# Nanobody design against a Pseudorhodoplanes response regulator

The target was a response regulator from Pseudorhodoplanes sp., possibly a single domain of the protein.

Target sequence: MTSDRRPLVLVVEDETLLREMIAFEFEMSGFEVVDAGSAEEALRRLKDIPVLDLLFTDIRLPGMDGWSLATEVRSQRPDAPVIYASGNAERQQLLPRSEFIPKPYRPEEIFQVAADLGVDVPNIPME

Starting nanobody, numbered sequentially rather than by an antibody scheme: DVQLVESGGGLVQPGGSLRLSCAASESFSIDGRTAWYRQGPGEQRELVAVILSNDDTGYADSVKGRFTISRDNAKNMVYLLMSNLRPEDTAVYYCNRSSNDPWGQGTQVTVSS

This is the structural model for those sequences.
């Protein structure tokens, strides 16, 4: 199945302005973005996502945390790469094809990590 | 379901100006993230400008310095002021909260001599 479609990221962040800023940066980089303010909202939105190319989630969320969210997303989408954003380092065993980004982060750090995980990041210079 | 309705498009000469309007239906408040997108002939829809919930703004490089997004909370409106229009700005323009929300009909902008 050849795809000319934009990659889709599910962005999960409970802080509204940060969520909006991250969504803007991904969209400017060429992603389609679905965002959510909680893991529960993210799972509801996942039902309408035919192909998930990246989960970007804060670890600390109200209710279900980002660890639990990622486990649930992987049960439905086994190949989806995961990026966790954290204010504090955590020493949990990472799922395959996942990485941490410590807060505070810059957009270019996110896109580099996504590329390292095999996501086809649009609108980034390629050598 | 909230509907956003675009208006203000038209035919304009290169170098001209237009102001597009984005109106929310009835009791919905446009106080969160709102963005303008455009889709030219044979092209994919692209982000043009965004206004965030704190009123910060962002623009695509192709329109920086020429377009201005703004919000009028009293009128429950978001606007796109387009100046120094070029033929490559010809497109159907859409406003939306997110590219994954349903799209409206849009408003056609045609820049032609």
């Amino acid at each position: 199945m050849t795809s000319d479609r934009r990659p889709l990221v599910l962005v999960v962040e409970d802080e509204t302005l940060l969520r909006e800023m991250i969504a803007f940066e991904f969209e400017m980089s060429g992603f389609e973005v679905v965002d959510a303010g909680s893991a529960e909202e993210a799972l509801r939105r996942l039902k309408d996502i035919p192909v998930l190319d990246l989960l970007f989630t804060d670890i600390r969320l109200p209710g279900m945390d980002g660890w639990s969210l990622a486990t649930e997303v992987r049960s439905q989408r086994p190949d989806a790469p995961v990026i966790y954003a954290s204010g504090n380092a955590e020493r949990q065993q990472l799922l395959p094809r996942s990485e941490f980004i410590p807060k505070p982060y810059r957009p270019e750090e996110i896109f580099q990590v996504a590329a390292d995980l095999g996501v086809d990041v649009p609108n980034i210079p390629m050598e | 379901d909230v509907q956003l309705v675009e208006s203000g498009g038209g035919l304009v000469q290169p170098g001209g100006s237009l102001r597009l309007s984005c109106a929310a239906s009835e009791s919905f408040s446009i106080d969160g993230r709102t963005a303008w997108y455009r889709q030219g002939p044979g092209e994919q829809r692209e982000l043009v400008a965004v206004i965030l919930s704190n009123d910060d703004t962002g623009y695509a490089d192709s329109v920086k310095g020429r377009f201005t997004i703004s919000r009028d909370n009293a009128k429950n409106m978001v606007y796109l002021l387009m100046s120094n229009l070029r033929p490559e700005d010809t497109a159907v323009y859409y406003c939306n909260r997110s590219s994954n929300d349903p799209w409206g009909q849009g408003t056609q902008v045609t820049v032609s001599s």

All structures and binding outcomes described here were computed by a structure prediction model, and none was measured experimentally.

## Round 1: S99N

The change S99N, in the binder's CDR3, was predicted to be neutral. Serine had only grazed target E27 and V33, whereas the longer asparagine rested against V33 and hydrogen-bonded to its backbone. An amide suits the exposed backbone of a strand, but the new bond brought no evident advantage, and the starting sequence remained the working design.

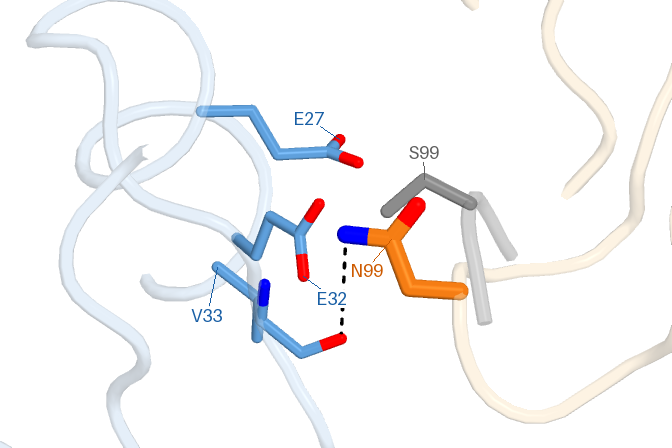
S99N near target E27, E32 and V33, with the old side chain in gray, the new one in orange and target residues in blue. Here and below, any dashes link polar atoms that lie close in one sampled model; the discussion ignores those that don't recur across predictions.

## Round 2: G58L

With G58L in CDR2, computed binding went up. Glycine, which has no side chain, had scarcely reached target F24, while leucine lay against its aromatic ring. Elsewhere, binder L47 gained contact with target E27 and binder A60 with target M28, although binder L52 loosened its hold on target L17. Better coverage of the hydrophobic helix surface around F24 and M28 probably accounted for the gain. G58L entered the working design.

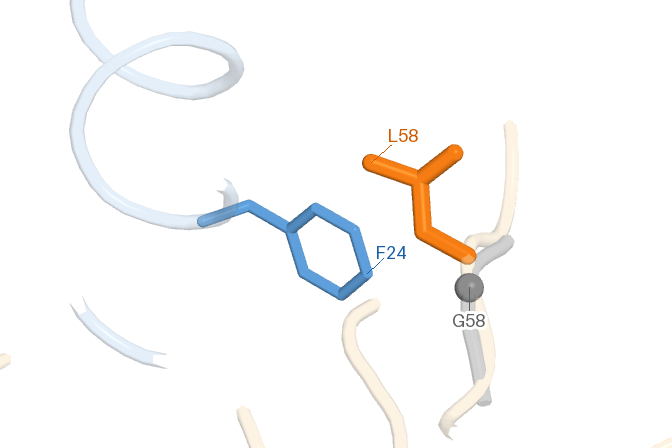
G58L beside target F24.

## Round 3: T34M/V50Y/S99N

The combination T34M/V50Y/S99N was predicted to bind much more tightly. In CDR2, valine 50 had contacted only target F24; tyrosine extended across A23, F24 and E27 and hydrogen-bonded to E27. Its ring and hydroxyl suited a patch where nonpolar surface adjoins a carboxylate.

Binder S99, which in the working design hydrogen-bonded to target E27 and the V33 backbone, became an asparagine that only brushed E27, E32 and V33. Position 34 in CDR1 had no persistent target contact as either threonine or methionine. Binder R33 also moved its salt bridge from target E27 to D35. The tyrosine offered the most visible explanation, but this round could not apportion the credit. All three changes were carried forward.

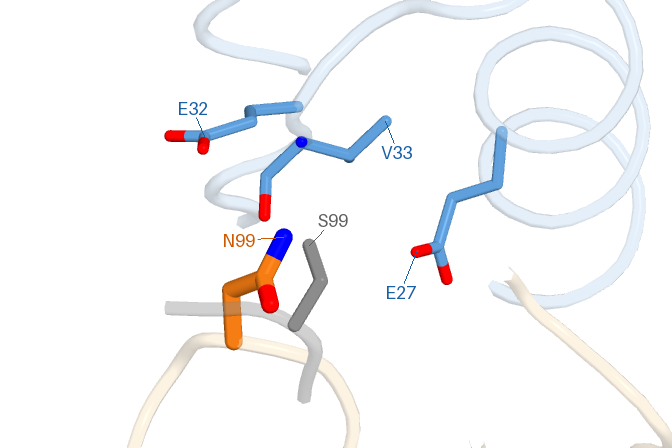
S99N with target E27, E32 and V33.

## Round 4: L52A/N54F/N99Q

L52A/N54F/N99Q was far inferior by the score. In the working design, binder L52 lightly touched target L17, E20 and M21, N54 leaned on L17, and N99 skimmed the target around V33. The variant could not be placed reliably, so its contacts were unknown. Shrinking one CDR2 side chain while enlarging another may have spoiled the loop's fit, though the CDR3 change could also have contributed. The changes were discarded.

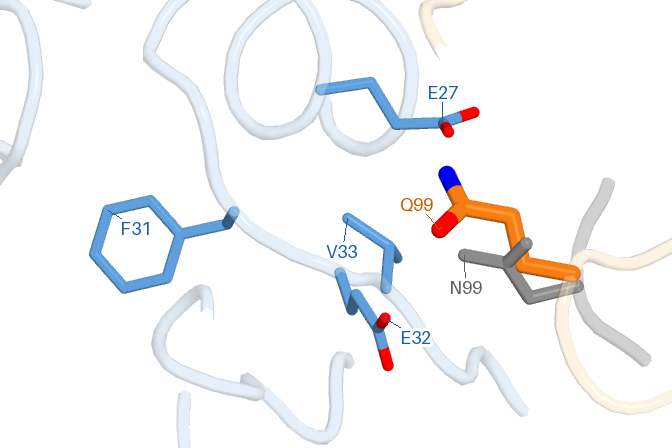
N99Q laid onto the earlier design's pose, with target E27, F31, E32 and V33.

## Round 5: S53A/Y59R/N100S

The modelled interaction became much weaker with S53A/Y59R/N100S, and no dependable binding mode emerged. Binder S53 had hydrogen-bonded to target E20 through both backbone and side chain, Y59 had grazed F24, and N100 had hydrogen-bonded to target D35 and R45. Alanine removed the hydroxyl at 53, arginine put a charge near a hydrophobic patch, and serine shortened the reach of position 100. Their effects could not be separated, and none was kept.

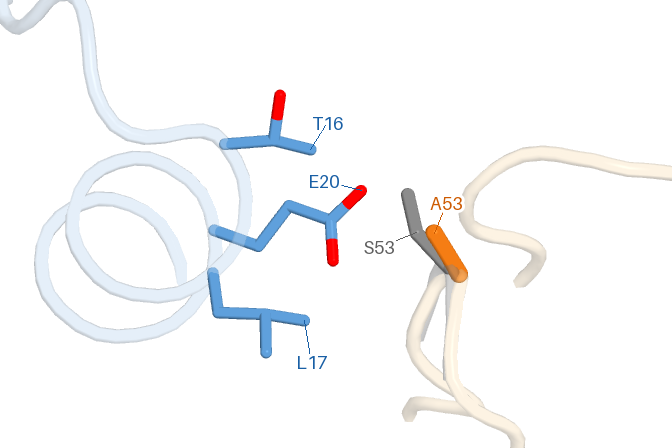
S53A with target T16, L17 and E20.

## Round 6: Y50W

On its own, Y50W was predicted to be strongly deleterious. Tyrosine had fitted against target A23, F24 and E27, but with tryptophan the position of the nanobody became uncertain. The indole is bulkier and carries its hydrogen-bond donor in a different place, so it may have been unable to fit the helix and reach E27 together. Tyrosine stayed.

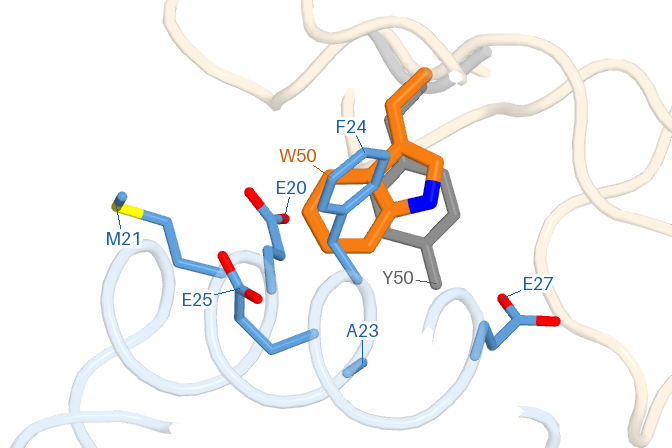
Y50W laid onto the earlier design's pose, with target E20, M21, A23, F24, E25 and E27.

## Round 7: S53M

Computed binding fell sharply with S53M. The serine's hydrogen bonds to target E20 disappeared, and the nanobody shifted to a pose in which methionine lay against target Q112, outside the original site. A long nonpolar side chain probably could not replace a small hydroxyl donor next to a carboxylate. The working design was unchanged.

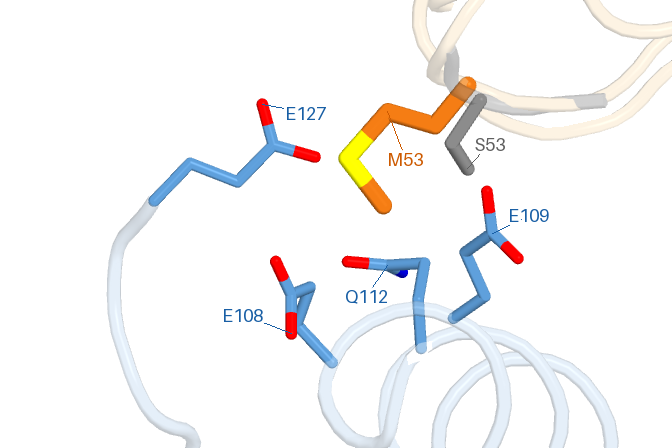
S53M with the old binder laid onto the new pose, near target E108, E109, Q112 and E127.

## Round 8: Y50V/N54D/N100F

Y50V/N54D/N100F was predicted to bind far more weakly. Valine 50 kept contact with target F24 but gave up A23 and E27, and the salt bridge of binder R33 returned from target D35 to E27. Aspartate 54 still met target L17. Phenylalanine 100 lost the hydrogen bonds to target D35 and R45 and made only glancing contact with R45 and D48. This undid much of the arrangement reached in round 3, although no single change could be blamed, and the variant was set aside.

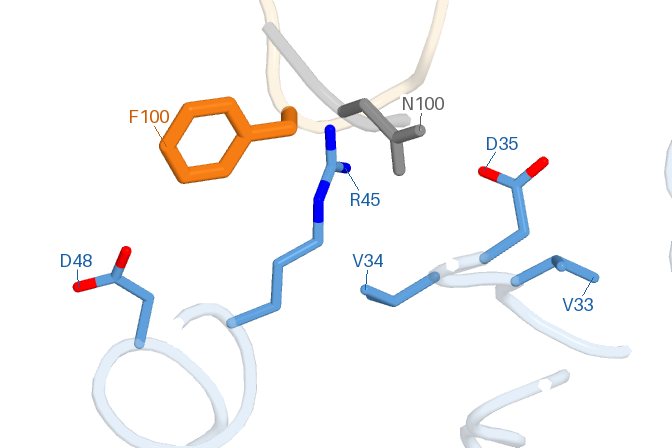
N100F with target V33, V34, D35, R45 and D48.

## Round 9: N54E

The single change N54E made the modelled interaction much weaker. Asparagine had rested on target L17, whereas the glutamate variant had no well-defined placement. A carboxylate is a poor partner for leucine and might be repelled by nearby target E20. Aspartate had preserved the L17 contact in round 8, however, so length may have mattered as well as charge. Asparagine was retained.

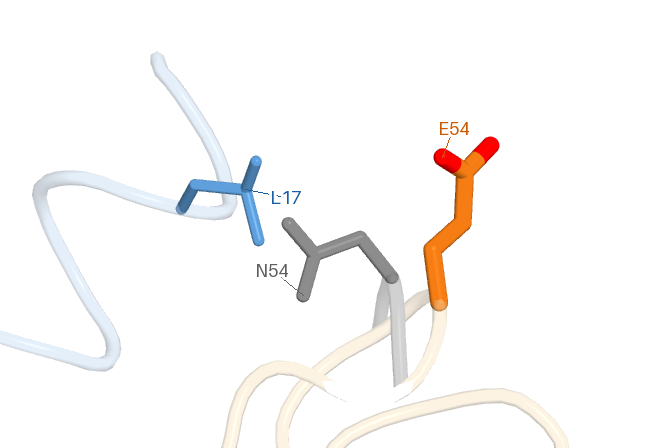
N54E laid onto the earlier design's pose, beside target L17.

## Round 10: L52N

L52N proved far inferior by the score and left the complex without a reliable geometry. Leucine had made only light contact with target L17, E20 and M21, which hardly explained so large a loss. It may have supported the shape of CDR2 or sheltered nonpolar surface in a way the polar amide could not. The change was not adopted.

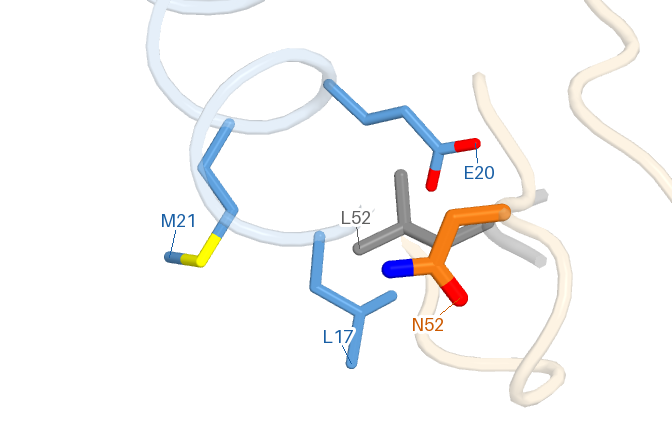
L52N laid onto the earlier design's pose, with target L17, E20 and M21.

## Round 11: R33K/L52A/N100R

With R33K/L52A/N100R, computed binding dropped steeply, and the nanobody could not be docked with confidence. Binder R33, in CDR1, had lain against target E20, hydrogen-bonded to it through the backbone and formed a salt bridge with D35. Lysine kept the charge but lacked the broad guanidinium group. Alanine again stripped bulk from position 52, and arginine 100 may have brought a like charge toward target R45. Any of these could have contributed, and all were dropped.

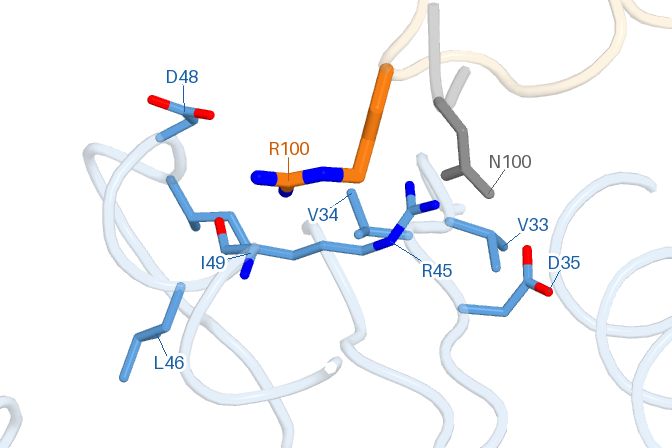
N100R laid onto the earlier design's pose, with target V33, V34, D35, R45, L46, D48 and I49.

## Round 12: R33M/Y50P/L58F

R33M/Y50P/L58F was predicted to be highly deleterious, with no trustworthy pose. Methionine 33 could not form the salt bridge to target D35. Proline 50 lacked the ring and hydroxyl that had engaged target A23, F24 and E27, and may have distorted the binder's backbone. These losses obscured whether phenylalanine could replace leucine 58 against target F24. The working design stood.

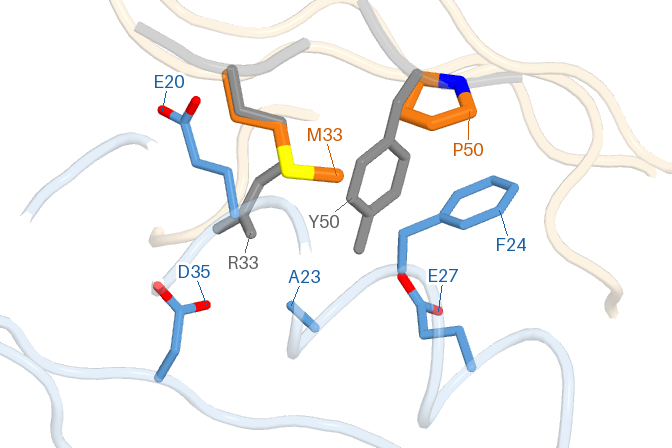
Y50P and R33M laid onto the earlier design's pose, with target E20, A23, F24, E27 and D35.

## Round 13: R33F/S53P/L58R

The modelled interaction weakened greatly under R33F/S53P/L58R, and its geometry was unresolved. Phenylalanine 33 offered no charge to target D35, proline 53 had neither a hydroxyl nor a backbone NH to donate to E20, and arginine 58 replaced a hydrophobic partner of F24 with a charged one. Each was a plausible mismatch, and none was carried forward.

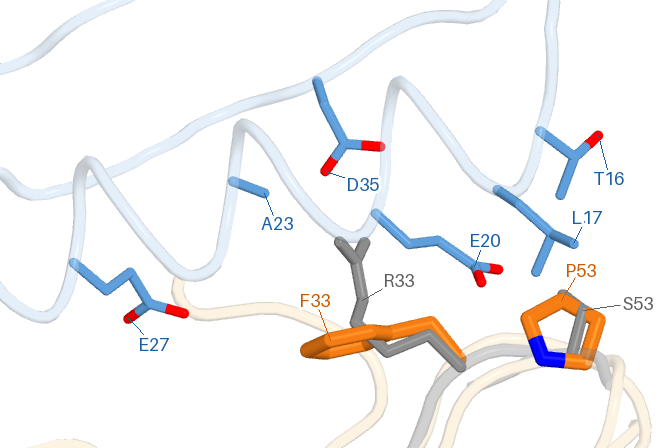
R33F and S53P laid onto the earlier design's pose, with target T16, L17, E20, A23, E27 and D35.

## Round 14: Y50A/N54D/N99D

Y50A/N54D/N99D was expected to bind much more weakly, and no convincing complex was obtained. Alanine 50 was too short to cover target A23, F24 and E27 as tyrosine had. The aspartates added negative charge where binder N54 had met target L17 and where N99 had brushed E27, E32 and V33. Lost packing and repulsion from an acidic surface may both have played a part. The variant was rejected.

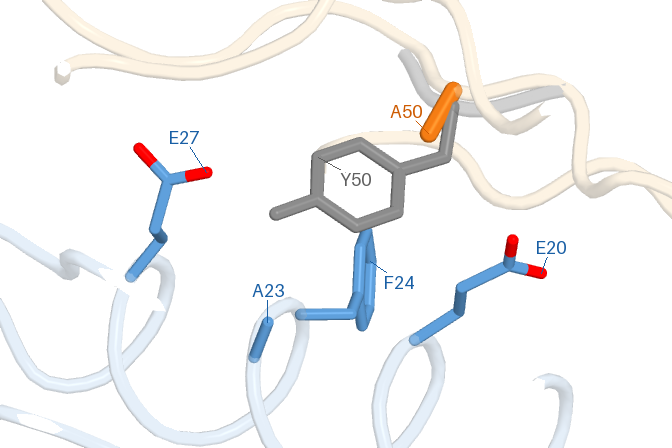
Y50A laid onto the earlier design's pose, with target E20, A23, F24 and E27.

## Round 15: N100L

N100L left computed binding essentially unchanged. Asparagine's hydrogen bonds to target D35 and R45 gave way to a leucine contact with target V34. The nonpolar contact may have offset the polar ones, or the position may have contributed little either way. Those hydrogen bonds thus appeared dispensable, but in the absence of a gain the working design kept N100.

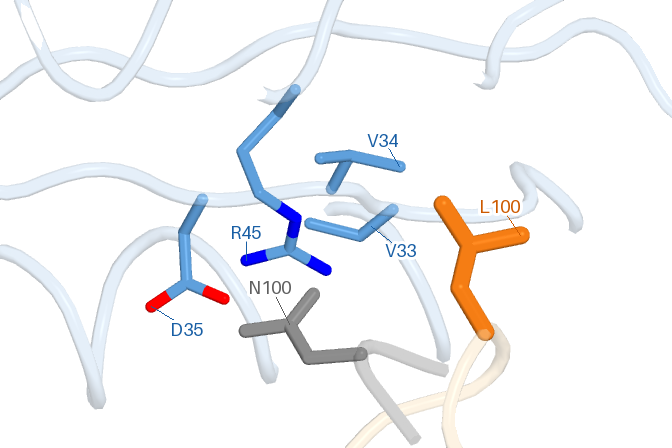
N100L with target V33, V34, D35 and R45.

## Round 16: Y50V/L58A/Y59F

By the score, Y50V/L58A/Y59F was greatly inferior. Valine 50 and alanine 58 both still met target F24, and phenylalanine 59 grazed it as tyrosine had, but position 50 lost A23 and E27. As in round 8, the salt bridge of binder R33 reverted from target D35 to E27, suggesting that Y50 helped to steer it. A new hydrogen bond from binder N100 to the target D35 backbone evidently did not offset the losses, and the changes were abandoned.

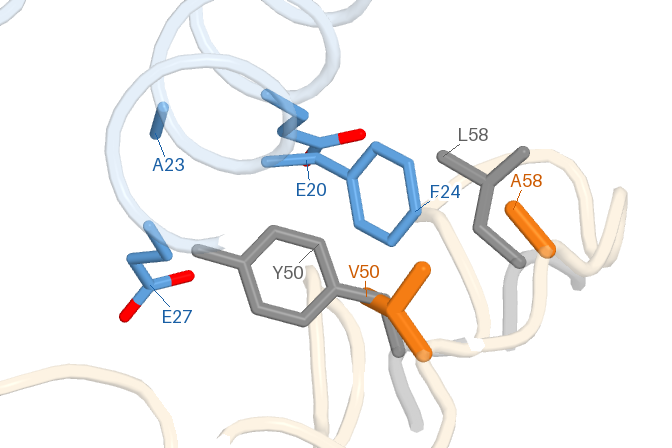
Y50V and L58A with target E20, A23, F24 and E27.

## Round 17: Y50K

Computed binding went down substantially with Y50K. Lysine formed a salt bridge with target E27 but lost tyrosine's contacts with A23 and F24. Binder R33 also lost its backbone hydrogen bond to target E20 and came close to the like charge of target R19, while binder Y37 no longer lay snugly against E27. Pairing with the carboxylate apparently could not substitute for a ring covering the helix. The change was not kept.

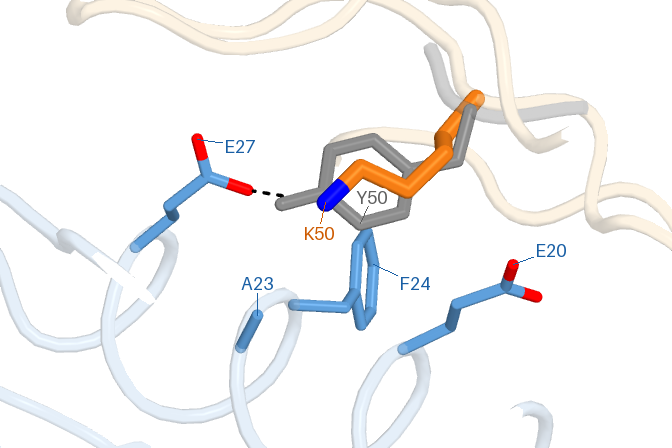
Y50K with target E20, A23, F24 and E27.

## Round 18: Y50F

Y50F was predicted to bind far more weakly and gave no secure pose. It removed only the hydroxyl from the side chain that had contacted target A23, F24 and E27, pointing to the hydrogen bond with E27 as important. Valine had allowed docking without that bond, so the trouble may partly have been a large ring crowding the carboxylate with no donor to offer. Tyrosine remained.

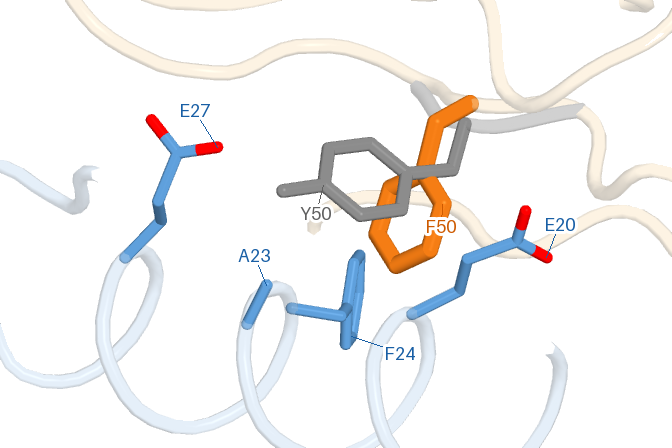
Y50F laid onto the earlier design's pose, with target E20, A23, F24 and E27.

## The final design and what the target favors

The best design was that of round 3, carrying T34M/V50Y/G58L/S99N. It was predicted to bind much more tightly than the starting nanobody, and its interface was modelled with confidence.

Final sequence: DVQLVESGGGLVQPGGSLRLSCAASESFSIDGRMAWYRQGPGEQRELVAYILSNDDTLYADSVKGRFTISRDNAKNMVYLLMSNLRPEDTAVYYCNRSNNDPWGQGTQVTVSS

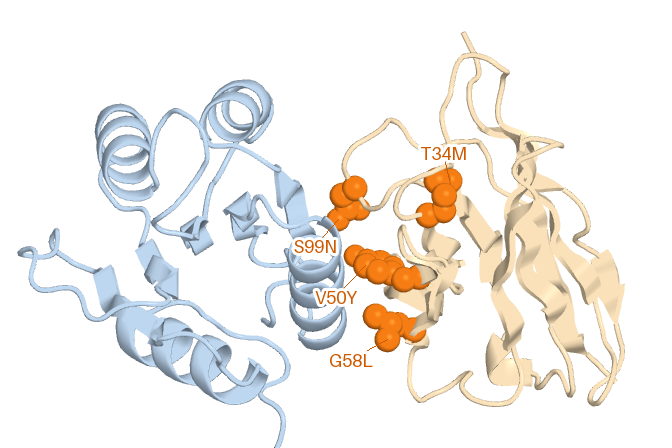
The whole final complex, with the target in pale blue, the binder in pale orange and the side chains that differ from the start as orange spheres.

The predictions favored a binder that covered the target helix from L17 to M28 while supplying hydrogen bonds to its glutamates. Target F24 and M28 were best served by nonpolar side chains, here binder L47, L58 and A60. Position 50 called specifically for tyrosine, whose ring covered target A23 and F24 and which joined binder Y37 in hydrogen-bonding to E27. Near target L17 and E20, the preferred CDR2 had a hydrophobic L52, a small hydroxyl donor at S53 and a neutral N54.

Binder R33 linked target E20 and D35, although it was never varied alone. Framework residues Q44 and R45 contacted the target's loop at D4 and R6 and went untested. CDR3 seemed more permissive, accepting serine or asparagine at 99 in the starting design and asparagine or leucine at 100 later. The predictions argued against phenylalanine, tryptophan or lysine at 50, a polar amide at 52, a long nonpolar side chain at 53 and glutamate at 54.